# Nanobody variants against a bacterial HEPN domain protein

Target, a bacterial HEPN domain protein: MQATESALPSDWFAQGDLDLQAAEILLTQDGPLPVVAFHLQQAAEKYLKGFLLSAGWKLRRIHDLEVLILEATARDYDFASFLAPCQRITEYYIETRYPIGIHTSFQ

Starting nanobody, numbered sequentially along the chain: EVQLVESGGGLVQPGRSLTLSCAASGSISSSVISGWYRQAPGKQRELVAAILNDYIKYADSVKGRFTISRDNAKNSIYLQMNSLRPEDTALYYCARNDVSRGGYAYWGQGTQVTVSS

All structures and effects on binding described here are computed, not measured.

## CDR2 and the target's acidic residues

Against the starting design, N53K is predicted to make the nanobody a better binder. Asn53 in CDR2 only grazes target Glu66, whereas lysine lies against it and forms a salt bridge, the likely source of the gain. This variant becomes the template, the design on which further mutations are made.

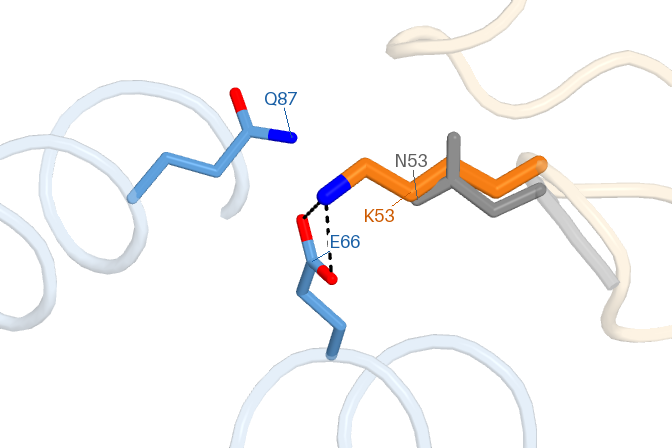
N53K beside target Glu66 and Gln87, with the old side chain gray, the new one orange and target residues blue. The close-ups each come from a single predicted structure, whose polar contacts are dashed; some don't hold up in repeat predictions, and the text doesn't count them.

Y55R with A105N gives tighter computed binding, and both are carried forward. Binder Tyr55 hydrogen-bonds to target Asp64 and touches Val67; arginine keeps Val67, reaches Leu70 and forms salt bridges with Asp64 and Glu66. Binder residue 105 meets target Tyr77 before and after. The charge pairs are a plausible cause, although this variant cannot separate the two mutations.

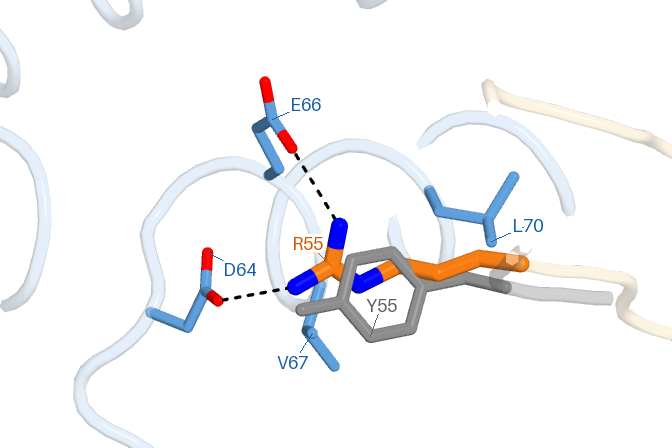
Y55R with target Asp64, Glu66, Val67 and Leu70.

## CDR1 and CDR2 along the target's helices

For this binder, I33N is predicted to hinder binding severely. Ile33 in CDR1 nestles among target Ile69, Leu70, Tyr77, Ala80 and Leu83. The variant cannot be placed reliably on the target, probably because a polar amide suits this hydrophobic patch poorly.

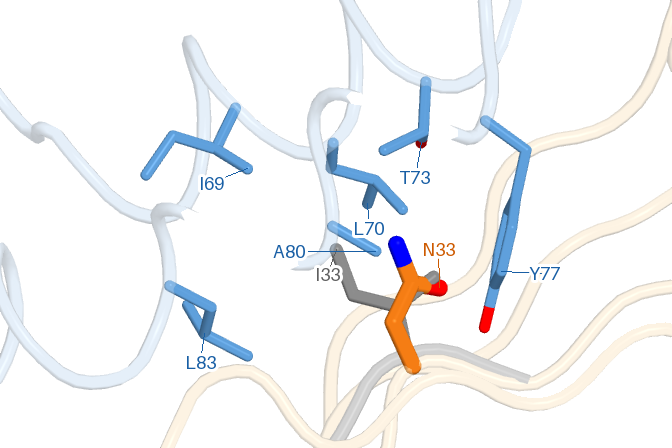
I33N laid onto the template's pose, with target Ile69, Leu70, Thr73, Tyr77, Ala80 and Leu83.

Taken alone, the K57Y variant is expected to bind less tightly than the template. Both side chains contact target Leu70, Glu71 and Ala74, but tyrosine gives up the salt bridge to Glu71. Binder Ile33 also loses its hold on target Ile69 and Tyr77. Together these losses may outweigh any relief from removing a positive charge near target Arg75.

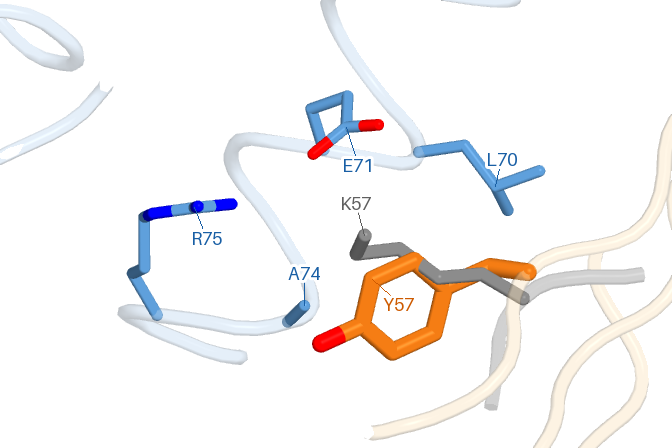
K57Y with target Leu70, Glu71, Ala74 and Arg75.

When K53E and R55H enter the template together, predicted binding declines. Binder Glu53 finds no stable partner, and His55 retains only target Val67. The salt bridges to target Asp64 and Glu66 disappear, consistent with this acidic patch preferring positive side chains.

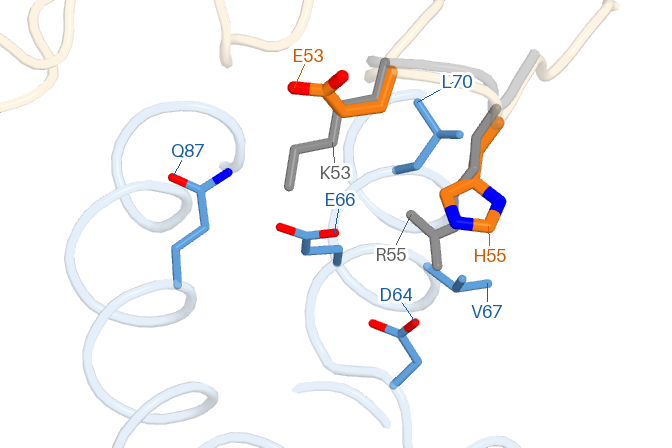
K53E and R55H with target Asp64, Glu66, Val67, Leu70 and Gln87.

Against the template, R55F is predicted to leave a far poorer binder. Phenylalanine still touches target Val67 but cannot pair with Asp64 or Glu66. This single mutation suggests that the charge of binder Arg55 supplies something that aromatic packing cannot replace.

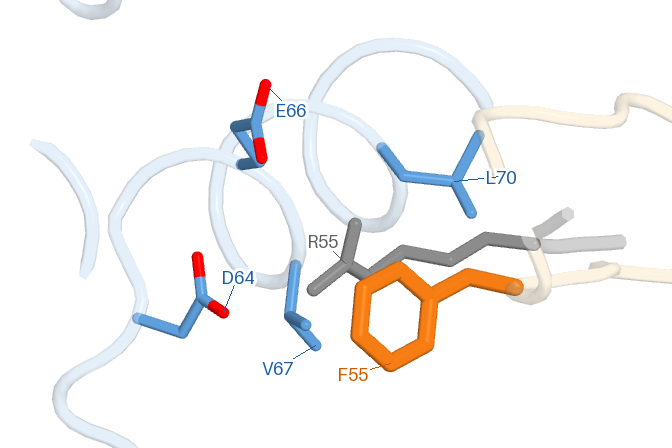
R55F with target Asp64, Glu66, Val67 and Leu70.

## Around target Tyr77

Computed binding for S34M is much weaker. Ser34 in CDR1 makes only glancing contact with target Tyr77, and the variant yields no trustworthy model of the complex. Methionine may be too large here, but the contacts do not establish a cause.

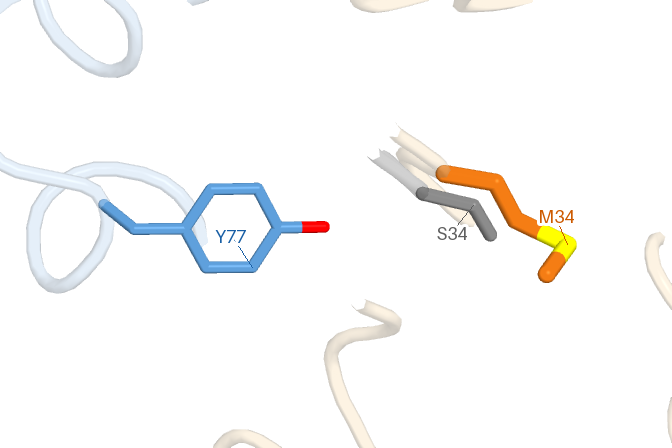
S34M beside target Tyr77.

In CDR3, G103D combined with N105H is predicted to hinder binding. Binder Gly103 skims target Ser81, and aspartate makes no lasting contact. Binder His105 keeps target Tyr77, adds a hydrogen bond to its backbone and reaches Asp78, while binder Ile33 loses target Ile69. The added contacts bring no net benefit, and neither mutation can be blamed separately.

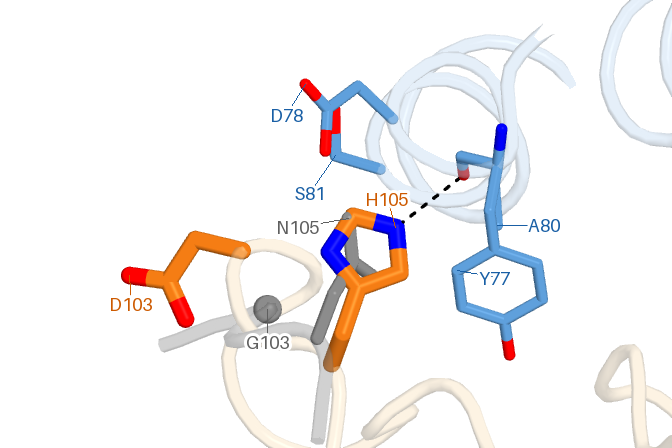
G103D and N105H with target Tyr77, Asp78, Ala80 and Ser81.

On its own, the N105M variant is expected to bind less tightly than the template. Methionine touches target Thr73 as well as Tyr77, but binder Ile33 loses its packing against target Ile69 and Tyr77 and its backbone hydrogen bond to the latter. The longer side chain may shift the binder at the expense of CDR1.

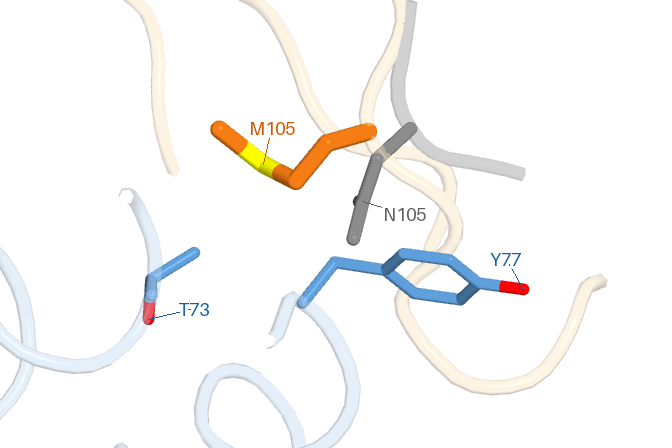
N105M with target Thr73 and Tyr77, the template laid onto the variant's pose.

When A50L and K53Y are introduced together, modelled binding holds about steady, and the template is retained. Binder Ala50 scarcely reaches target Leu70, whereas leucine rests against Leu70, Thr73, Ala74 and Tyr77. Binder Tyr53 trades the salt bridge with target Glu66 for a hydrogen bond to Gln87, and binder Ser31 and Ile33 lose contacts. Gains and losses may cancel.

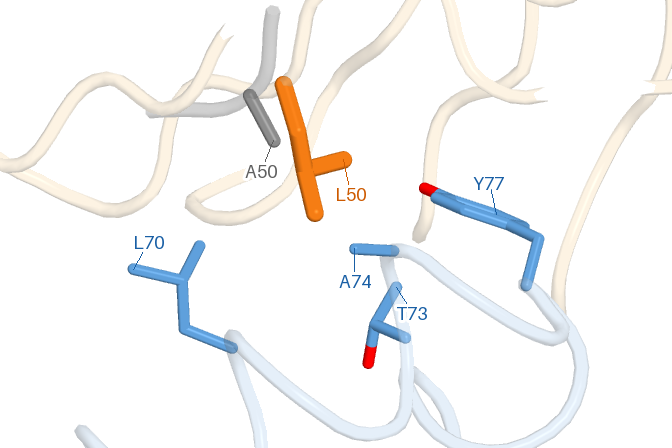
A50L with target Leu70, Thr73, Ala74 and Tyr77.

## Target Leu83, Gln87 and the glutamates

Relative to the template, V32G is predicted to give a better binder, and it is carried forward. Binder residue 32 only brushes target Leu83 in either form, so its own contacts do not explain the gain. Elsewhere, binder Leu52 gains target Leu70 and binder Val99 gains target Leu83. Glycine may let CDR1 adjust so that neighboring loops sit closer.

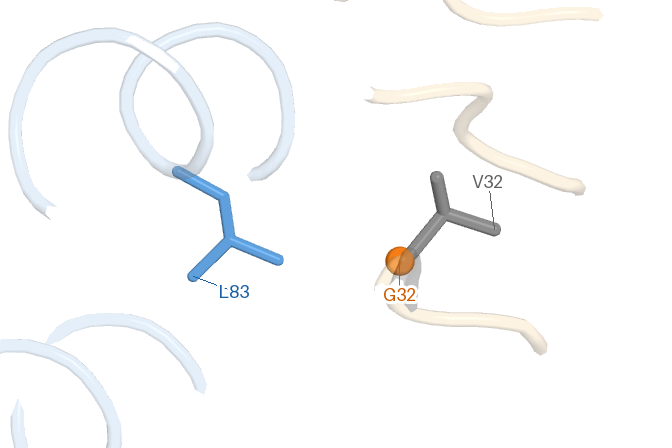
V32G beside target Leu83.

For K57V with V99T, computed binding is essentially unaltered, and neither is kept. Binder Val57 touches target Leu70 instead of Glu71 and Ala74, losing both the salt bridge and the like-charge approach to Arg75. Binder Thr99, similar in shape to valine, preserves contact with target Leu83 and Ala84. The salt bridge thus appears dispensable, at least in this pairing.

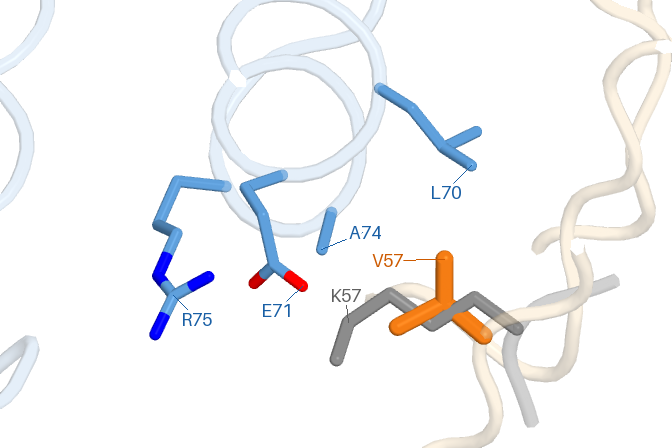
K57V with target Leu70, Glu71, Ala74 and Arg75.

For this binder, K53R is predicted to be roughly neutral, so lysine stays. Both residues form a salt bridge with target Glu66, suggesting that the positive charge matters more than the group carrying it.

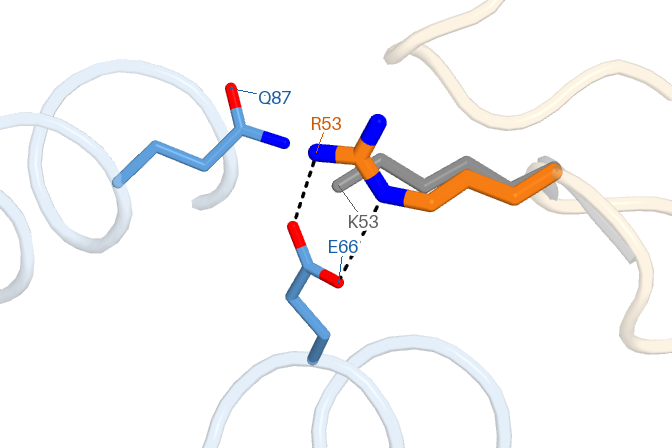
K53R with target Glu66 and Gln87.

Taken alone, the V99P variant is expected to bind about as tightly as the template, which is retained. Proline keeps target Ala84 but loses Leu83, a contact that seems to matter little at this CDR3 position.

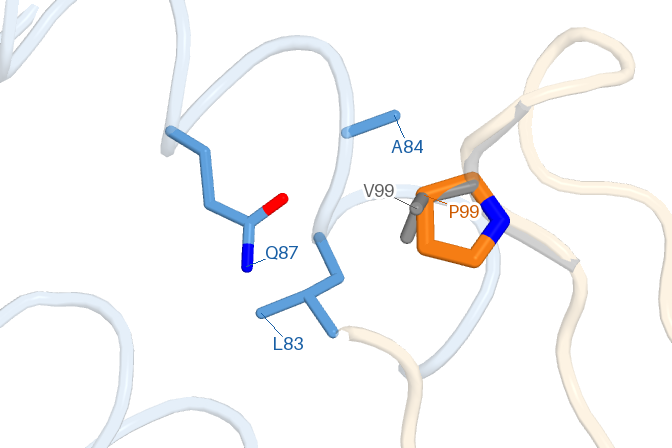
V99P with target Leu83, Ala84 and Gln87.

When K53Y is introduced by itself, predicted binding declines. Tyrosine again hydrogen-bonds to target Gln87, apparently a poor exchange for the salt bridge with Glu66, and binder Ile33 loses packing against target Tyr77. A50L may have offset this cost earlier, although that comparison used a different template.

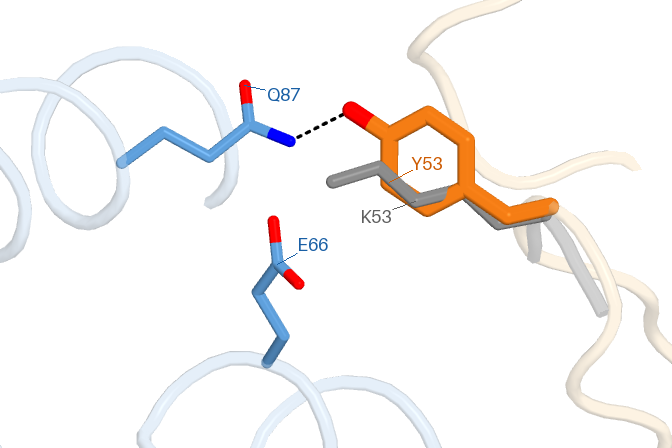
K53Y with target Glu66 and Gln87.

## CDR3 from target Ala80 to Gln87

Against the template, V99W is predicted to produce a poorer binder. Tryptophan keeps target Leu83 and Ala84 and adds packing and a hydrogen bond with Gln87. However, binder Ser31 loses its backbone hydrogen bond to that glutamine, and binder Leu52 loses target Leu70. Since smaller replacements are tolerated, the bulky ring probably displaces neighboring contacts.

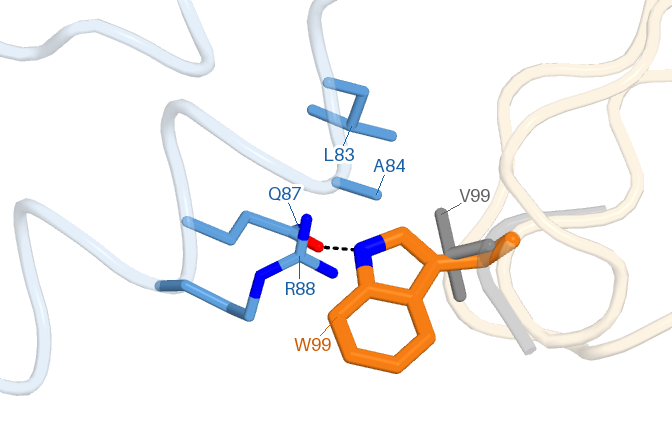
V99W with target Leu83, Ala84, Gln87 and Arg88.

For N97D, computed binding is weaker. Binder Asn97 hydrogen-bonds to the backbone of target Ala80 and, through its own backbone, to target Tyr77. Aspartate loses both bonds and only skims Ala80 and Leu83, while binder Ile33 parts from target Ile69 and Tyr77. A likely reason is that a carboxylate, unlike an amide, cannot donate a hydrogen bond to a backbone carbonyl.

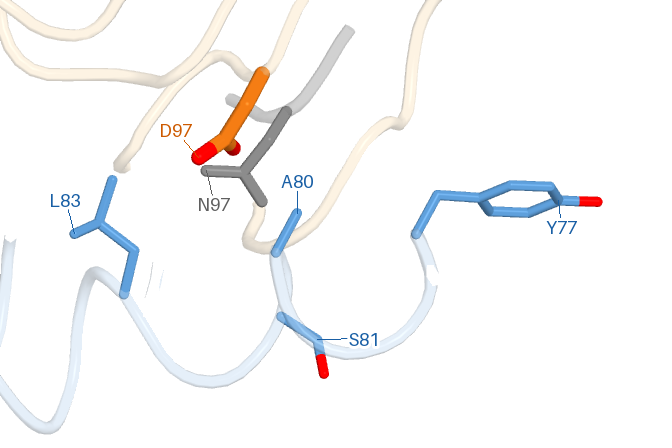
N97D with target Tyr77, Ala80, Ser81 and Leu83.

## The whole interface

The best design carries V32G, N53K, Y55R and A105N. It is predicted to bind far better than the starting nanobody, with moderate confidence in the modelled interface.

Final sequence: EVQLVESGGGLVQPGRSLTLSCAASGSISSSGISGWYRQAPGKQRELVAAILKDRIKYADSVKGRFTISRDNAKNSIYLQMNSLRPEDTALYYCARNDVSRGGYNYWGQGTQVTVSS

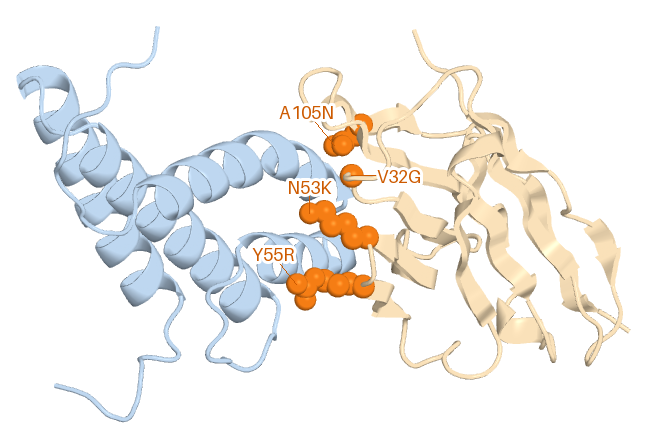
The final complex, with the target pale blue, the binder pale orange and side chains that differ from the start as orange spheres.

The predictions favor a hydrophobic center flanked by positive charge. Binder Ile33 fills the patch around target Leu70, Tyr77 and Leu83, supported by binder Leu52. Binder Tyr37, Asn105 and Trp107 also surround target Tyr77, although the two framework residues are untested. In CDR2, lysine or arginine at 53 and arginine at 55 complement target Glu66 and Asp64. Elsewhere on the binder, the predictions favor glycine at 32, serine at 34, asparagine at 97 and a compact side chain at 99.

They argue against making binder position 33 polar, replacing the charges at 53, 55 or 57 with aromatic rings, placing an acid at 97, or introducing methionine at 34 or 105 or tryptophan at 99. Larger side chains that add local contacts tend to bring no predicted benefit when binder Ser31 or Ile33 loses contacts in return.